# Side-chain substitutions in a minibinder against an archaeal HTH-type transcriptional regulator

The starting design was a 66-residue minibinder whose two helices lay against a largely helical, hydrophobic surface of its target, an archaeal HTH-type transcriptional regulator. All structures and outcomes described here were computed, and none was tested by experiment.

Target sequence: MKMESIESEFTKFCITSGKGYGLDSLSSKLFSIIYLESSEIALDQLAKITGYSLASVSNKMRLLESFGMVQRIKKPGSKKVFYYMEKDVIKLTKMHFEKIIQAEIEPAKQMMPELITKFKTKKLNKKDKTKLGIIKNYYKQMLGVEEIMIDMIQKLDKLK

Starting design: MKISEDIKIFLKIFFTMFALSTAFSELFRSKKSSSFKNDKEYKKILKKLLKKFDKALEELKELKKK

Structure prediction before any mutation:
Amino acid sequence: MKMESIESEFTKFCITSGKGYGLDSLSSKLFSIIYLESSEIALDQLAKITGYSLASVSNKMRLLESFGMVQRIKKPGSKKVFYYMEKDVIKLTKMHFEKIIQAEIEPAKQMMPELITKFKTKKLNKKDKTKLGIIKNYYKQMLGVEEIMIDMIQKLDKLK
Amino acid sequence: MKISEDIKIFLKIFFTMFALSTAFSELFRSKKSSSFKNDKEYKKILKKLLKKFDKALEELKELKKK
Repeated sequence: MKMESIESEFTKFCITSGKGYGLDSLSSKLFSIIYLESSEIALDQLAKITGYSLASVSNKMRLLESFGMVQRIKKPGSKKVFYYMEKDVIKLTKMHFEKIIQAEIEPAKQMMPELITKFKTKKLNKKDKTKLGIIKNYYKQMLGVEEIMIDMIQKLDKLK
Repeated sequence: MKISEDIKIFLKIFFTMFALSTAFSELFRSKKSSSFKNDKEYKKILKKLLKKFDKALEELKELKKK
């Protein structure tokens, strides 16, 4: 009986939703498995459950970790890699945004204003003027994304 | 046991936020910046994602009202 178990239904939902938002099928499946797991789960167990290679699963888990979706856990006395996912979706969303802000936005905010100012007053050829314009637009767009992320977090906080 | 509607709506919110981060990553990863060299296209993508977020947020508010 391949009845539609809770796990199967949730995995289908995550894969369908993730695909619409650009997340690959394996990453979505891993998300669904870990989200439903009440405690941390070993990397090799994830490979066993999904039927994918340890290398493929490891690569996707590092991707999910870089997004702030999972936490890597080291257990005393074990050489296995374990992962855990926060179950509070609002907190999970905040962790995800914080990773993006720290990894992408903050470095650019430290570097780009000075770069833009430094070259604003220089005499640039046409090619370099165009490149500076692209950089300025990139910085403007990045600040807009940060503003949107902060606004969305505030809206989620008000639901609590 | 069935997956609750509030969890489904929370995950819609999460996946909408993931789509925003994917658009953001394309901005940072594109060596040609082709995905975002047109401000109109960039704003259209963000507007669409914001509408999805607002819809999911409203659905969650309705469930919590009960």

The binder's first helix ran from target Phe10 and Phe13, past Tyr21 and His96, to Tyr138. Its second helix followed the target from Gln141 to Leu159. Each mutant was made from the running best, initially this design, and compared with it.

## 1. Thr16Ala

Binder Thr16, in the first helix, formed a hydrogen bond with target Tyr21. Replacing it with alanine was predicted to weaken binding, and threonine was retained. The mutant could not be placed reliably, but alanine lacks a hydroxyl, so loss of that bond was a plausible cause.

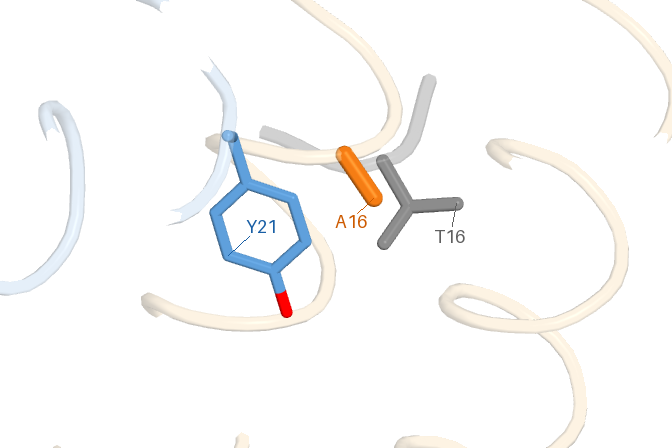
Thr16Ala beside target Tyr21, with the old side chain in gray, the new in orange and the target in blue. Only one of the repeated predictions is pictured each time, with dashes for its possible hydrogen bonds; the text goes by what most predictions agree on, which may be fewer bonds.

## 2. Leu11Ile, Leu50Gln and Lys61Glu

Binder Leu11 lay against target Phe10, Phe13 and Phe31. On the second helix, Leu50 touched target Ile148 and Met152, and Lys61 touched target Leu159. Together the substitutions were predicted to strengthen binding, giving a new running best. All three positions kept their partners, and Gln50 added a hydrogen bond to target Asp151. That bond may have helped, although contacts also shifted elsewhere.

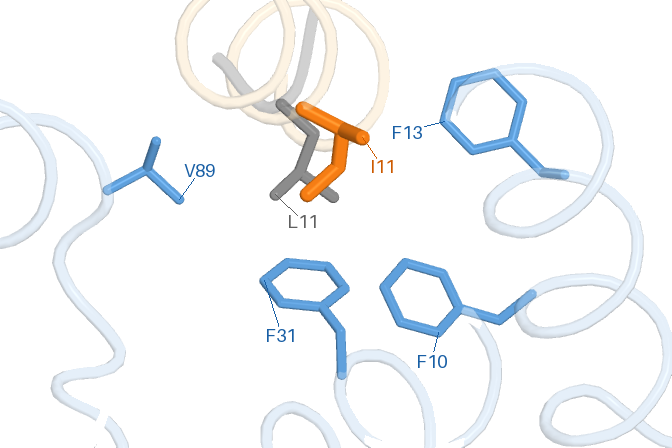
Leu11Ile among target Phe10, Phe13, Phe31 and Val89.

## 3. Lys12Leu, Leu20Gln and Phe53Tyr

Binder Lys12 grazed target Tyr21, Leu20 sat among target Phe97, Val145, Met149 and Met152, and Phe53 met target Met152, Lys155 and Leu156. Predicted binding weakened greatly, and the mutant was discarded. No dependable pose emerged. Placing an amide or hydroxyl in hydrophobic surroundings may have cost hydration without supplying a replacement hydrogen bond.

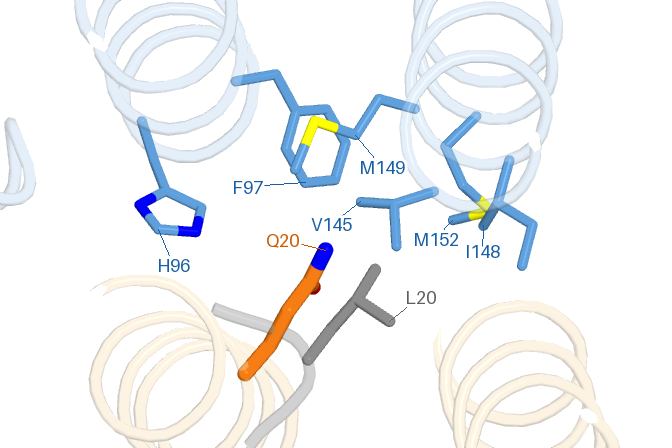
Leu20Gln with target Phe97, Val145, Met149 and Met152.

## 4. Lys64Met

Near the binder's C-terminus, Lys64 made only glancing contact with target Leu159. Methionine here was predicted to strengthen binding and was carried forward. It settled against that leucine, while binder Leu57 gained contact with target Leu156. An uncharged, flexible chain probably suited this nonpolar patch better.

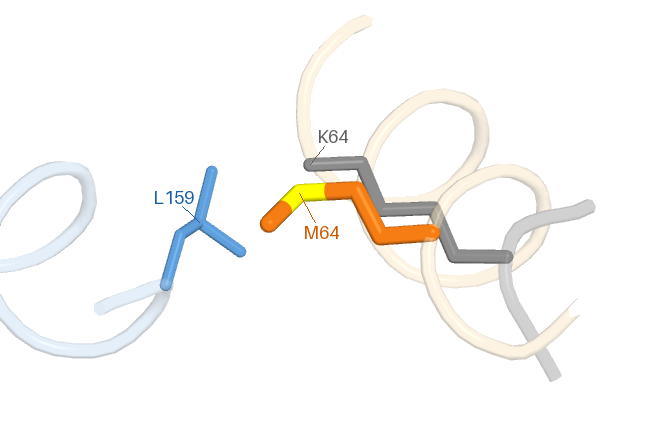
Lys64Met beside target Leu159.

## 5. Phe10Trp, Phe36Tyr and Glu61Gly

Binder Phe10 occupied a site including target Phe31, Tyr35, Val89 and Leu92. Phe36, in the connecting loop, touched target Gly133 and Asn137, and Glu61 touched target Leu159. The combination was predicted to weaken binding and was dropped. Trp10 met only target Val89 and Ile90, Tyr36 shifted to target Ile134, and Gly61 had no lasting contact. The indole may have been too bulky, or glycine may have destabilized the helix.

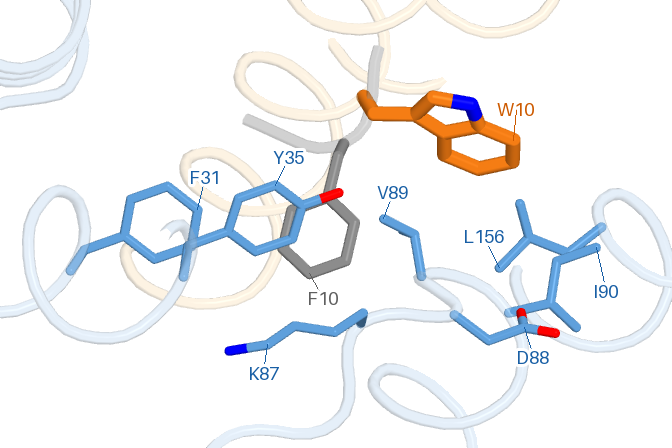
Phe10Trp with target Phe31, Tyr35, Val89 and Ile90.

## 6. Ile7Val, Phe14Tyr and Tyr42Phe

Binder Ile7 touched target Phe10 and Tyr35, Phe14 lay among target residues including Phe31, Met69 and Leu92, and Tyr42 met target Gln141 and Val145. Modelled binding strengthened, and this mutant became the running best. Tyr14 formed a hydrogen bond to the backbone of target Glu86, Phe42 kept the same partners, and Val7 only brushed target Phe10. The new hydroxyl was a plausible contributor, though it was not tested alone.

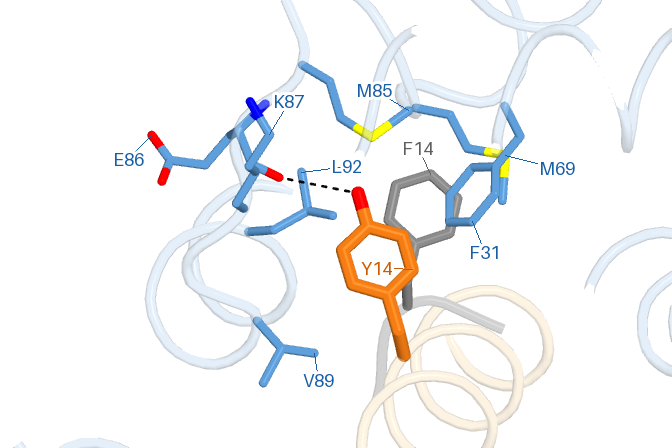
Phe14Tyr with target Phe31, Glu86, Val89 and Leu92.

## 7. Lys31Met

Binder Lys31, late in the first helix, had no persistent partner on the target. Its replacement with methionine was predicted to strengthen binding and was kept. Met31 nestled among target Tyr138, Gln141, Met142 and Val145, apparently filling a site that disfavored a charge. Salt bridges also appeared between binder Lys32 and target Glu104, and between binder Asp39 and target Lys140.

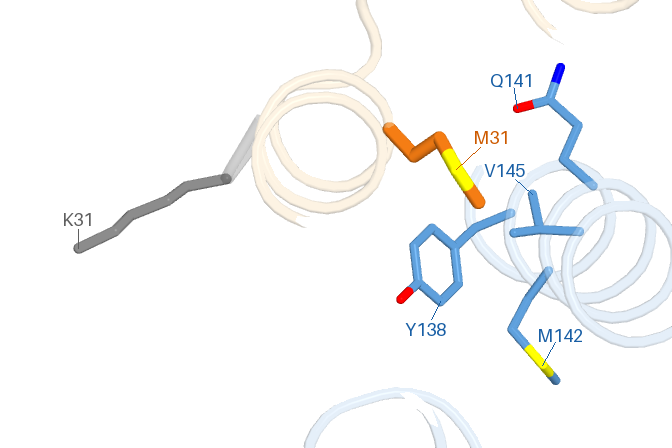
Lys31Met with target Tyr138, Gln141, Met142 and Val145, the old binder superimposed on the new pose.

## 8. Val7Asp, Phe28Met and Lys32Leu

Binder Val7 touched target Phe10, and Phe28 covered target Ile100, Glu104, Ile105 and Val145. Binder Lys32 paired with target Glu104 and lay against Tyr138. These substitutions were predicted to weaken binding, so the running best stood. Asp7 disengaged, Met28 reached only target Ile105 and Val145, and Leu32 kept only target Tyr138. Reduced packing and the missing salt bridge could each have contributed.

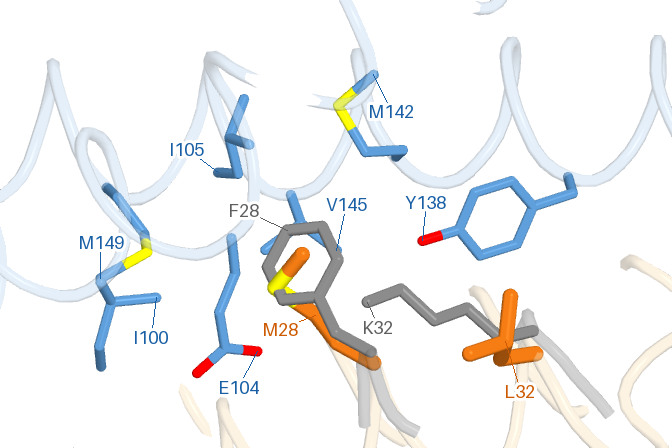
Phe28Met and Lys32Leu with target Ile100, Glu104, Ile105, Tyr138 and Val145.

## 9. Phe15Thr, Met31Ser and Leu60Trp

Binder Phe15 filled a pocket formed by target Ser17, Gly18, Tyr21, Leu23, Phe31 and Met69. Met31 occupied the site around target Met142, and Leu60 touched target Val89, Ile90 and Leu159. A large loss of binding was predicted, and none of the changes was kept. Thr15 reached only target Ser17 and Tyr21, Ser31 lost steady contact, and Trp60 left target Leu159. The smaller, polar residues probably left both their sites underfilled.

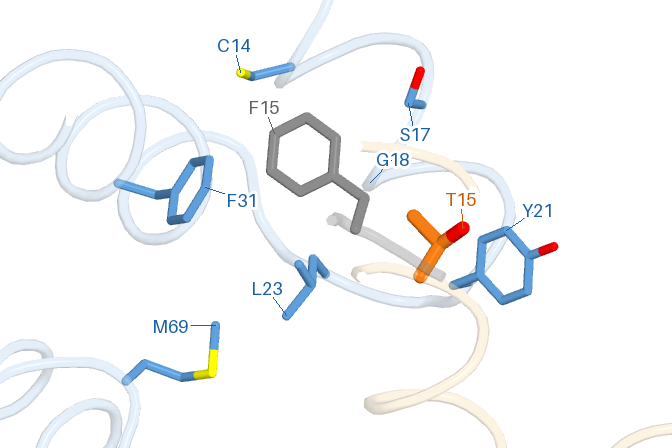
Phe15Thr with target Ser17, Gly18, Tyr21, Leu23, Phe31 and Met69.

## 10. Ser25Arg

Binder Ser25, in the first helix, just reached target Ile100. Arginine left predicted binding about the same and was not adopted. Its longer chain rested on that isoleucine, but binder Phe36 and Leu46 lost contacts, perhaps offsetting any gain.

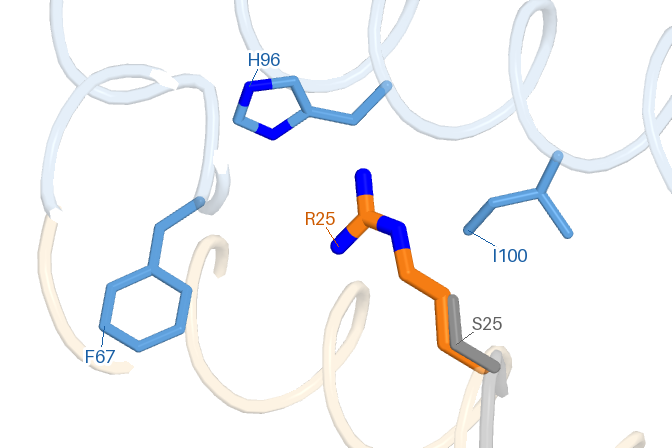
Ser25Arg near target Phe67, His96 and Ile100.

## 11. Phe15Leu, Leu27Ile and Phe53Val

Binder Phe15 occupied the pocket beside target Tyr21, Leu27 skimmed target Val145, and Phe53 lay against target Phe97, Met152, Lys155 and Leu156. This set was predicted to weaken binding sharply and was rejected. Leu15 no longer reached target Leu23, Phe31 or Met69, Val53 kept only target Met152, and Ile27 remained marginal. The aliphatic replacements, though hydrophobic, seemed to lack the reach of the rings.

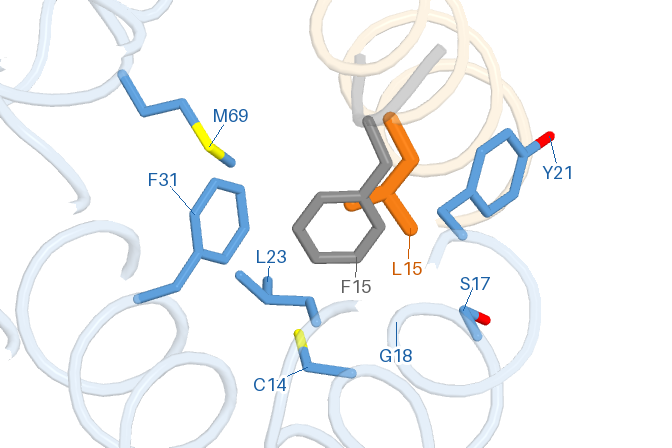
Phe15Leu with target Gly18, Tyr21, Leu23, Phe31 and Met69.

## 12. Lys32Arg

Binder Lys32 formed a salt bridge with target Glu104 and leaned on Tyr138. With arginine, computed binding was essentially unchanged, and lysine stayed. Both interactions persisted, suggesting that either long, positively charged side chain could serve.

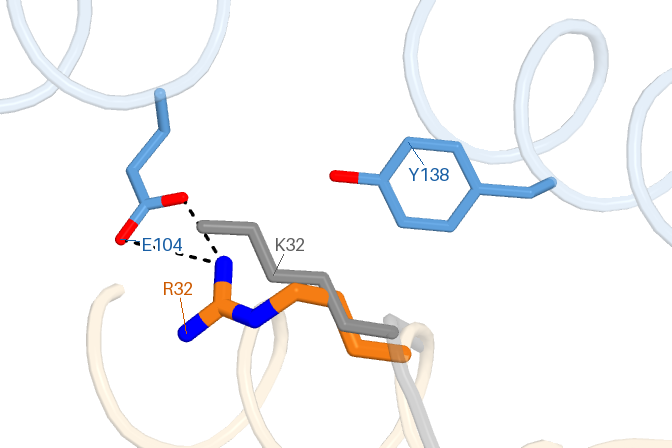
Lys32Arg with target Glu104 and Tyr138.

## 13. Met1Ser

At the binder's N-terminus, Met1 touched target Ile6 and shared a backbone hydrogen bond with target Glu4. Serine made little difference to predicted binding and was not carried forward. Ser1 bonded to target Glu9, while binder Lys2 took over the former partners. The terminal loop appeared able to exchange one set of contacts for another.

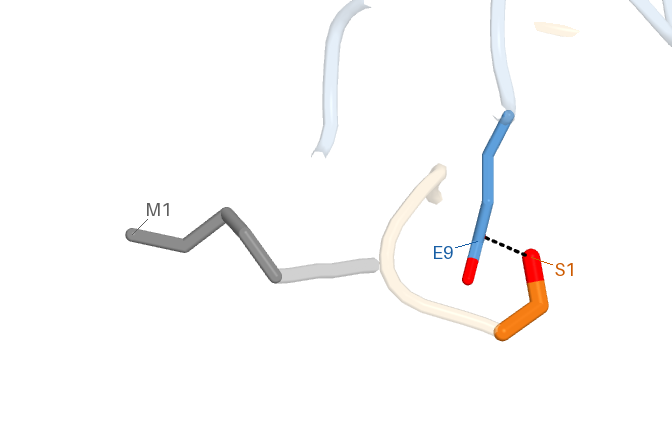
Met1Ser beside target Glu9, the old binder superimposed on the new pose.

## 14. Phe18Met

Midway along the first helix, binder Phe18 contacted target Gly68, Met69, Leu92 and His96. Methionine was predicted to leave binding much as it was, and the running best was unchanged. Met18 kept most of those partners and added packing and a backbone hydrogen bond with target Tyr21, while binder Tyr14 lost its bond to target Glu86. A ring therefore seemed dispensable here.

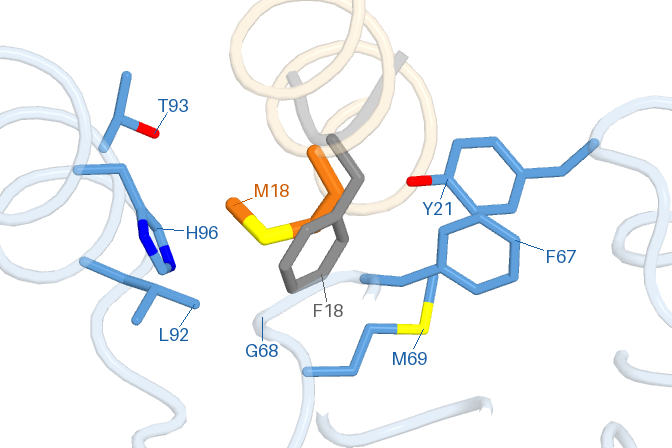
Phe18Met with target Tyr21, Met69, Leu92 and His96.

## 15. Lys32Glu, Phe42His and Leu49Glu

Binder Lys32 engaged target Glu104 and Tyr138, Phe42 rested on target Gln141 and Val145, and Leu49 lightly touched target Met152. The substitutions were predicted to weaken binding severely and were set aside. Without a trustworthy pose, contacts could not explain the result. Repulsion between binder Glu32 and target Glu104 was one possibility, and a less hydrophobic second helix was another.

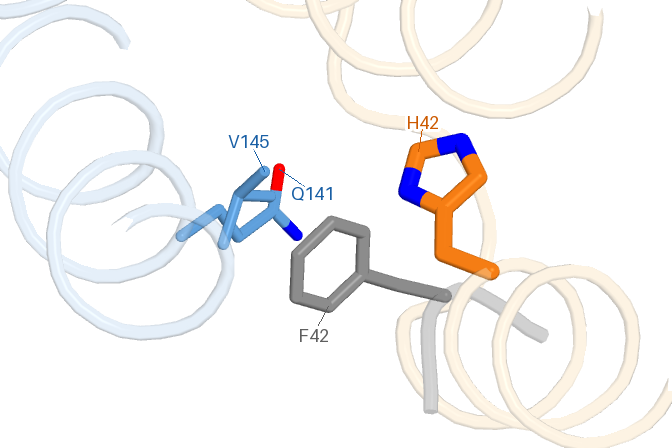
Phe42His with target Gln141 and Val145, the mutant superimposed on the earlier design's pose.

## 16. Ile11Leu, Tyr14Phe and Lys32Gly

Binder Ile11 touched target Phe10, Phe13 and Tyr35. Tyr14 packed near target Phe31 and bonded to the Glu86 backbone, and Lys32 paired with target Glu104. Predicted binding fell steeply, leaving the running best in place. Leu11 kept its partners, but Phe14 lost the hydrogen bond and Gly32 the salt bridge. Either loss, or glycine's poor helix propensity, could have mattered.

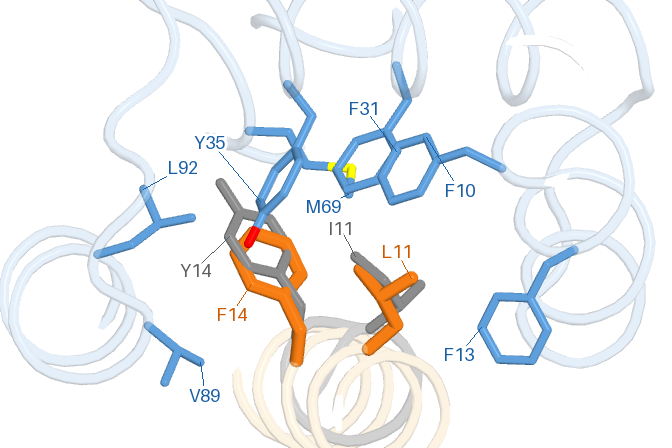
Tyr14Phe and Ile11Leu with target Phe10, Phe13, Phe31, Tyr35 and Leu92.

## 17. Phe10Tyr, Phe18Met and Ser21Val

Binder Phe10 touched target Tyr35 and Val89, Phe18 lay against target Gly68, Met69, Leu92 and His96, and Ser21 met target His96. The three changes were predicted to strengthen binding and were adopted. Tyr10 hydrogen-bonded to the backbone of target Lys87 and Val89, Met18 exchanged target Gly68 for Thr93, and Val21 added target Phe97. Binder Phe36 and Asp39 meanwhile lost hydrogen bonds. Since Phe18Met alone had been neutral, the gain probably involved Tyr10, Val21 or the combination.

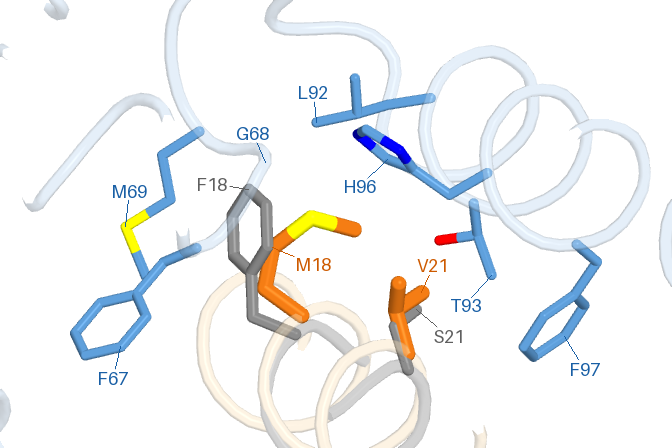
Phe18Met and Ser21Val with target Met69, Leu92, Thr93, His96 and Phe97.

## The best design and what the target favored

Mutant 17 was the best design overall, with a confidently modelled interface and far stronger predicted binding than the start. It carried the substitutions of mutants 2, 4, 6, 7 and 17.

Final design: MKISEDVKIYIKIYFTMMALVTAFSELFRSMKSSSFKNDKEFKKILKKLQKKFDKALEELEELMKK

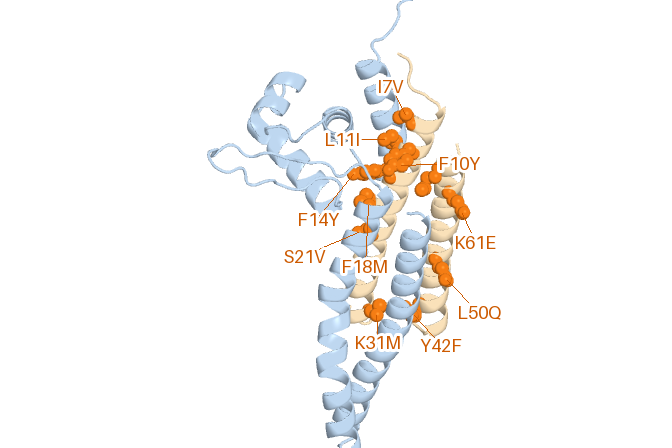
The final complex, with the target in pale blue, the binder in pale orange and side chains that differ from the start as orange spheres.

The predictions favored a broad hydrophobic face. Binder Phe15 filled the pocket beside target Tyr21, Ile11 met the aromatic cluster around target Phe13, and binder Phe24, Phe28 and Phe53 covered the surface around target Phe97, Val145 and Met152. Methionines at binder positions 31 and 64 extended this face, each improving on lysine when tested alone.

Polar groups were favored where they had a partner: binder Thr16 with target Tyr21, lysine or arginine at binder position 32 with target Glu104, and, less certainly, tyrosines at binder positions 10 and 14 with the target backbone. Binder positions 1, 18 and 25 tolerated the alternatives tried.

The predictions argued against removing the binder's Thr16 hydroxyl. On the evidence of combined substitutions only, they also disfavored shrinking the rings at binder positions 15, 28 and 53, enlarging position 10 to tryptophan, placing polar residues at 20, 31 or 42, removing the positive charge at 32, and introducing glycine into either helix.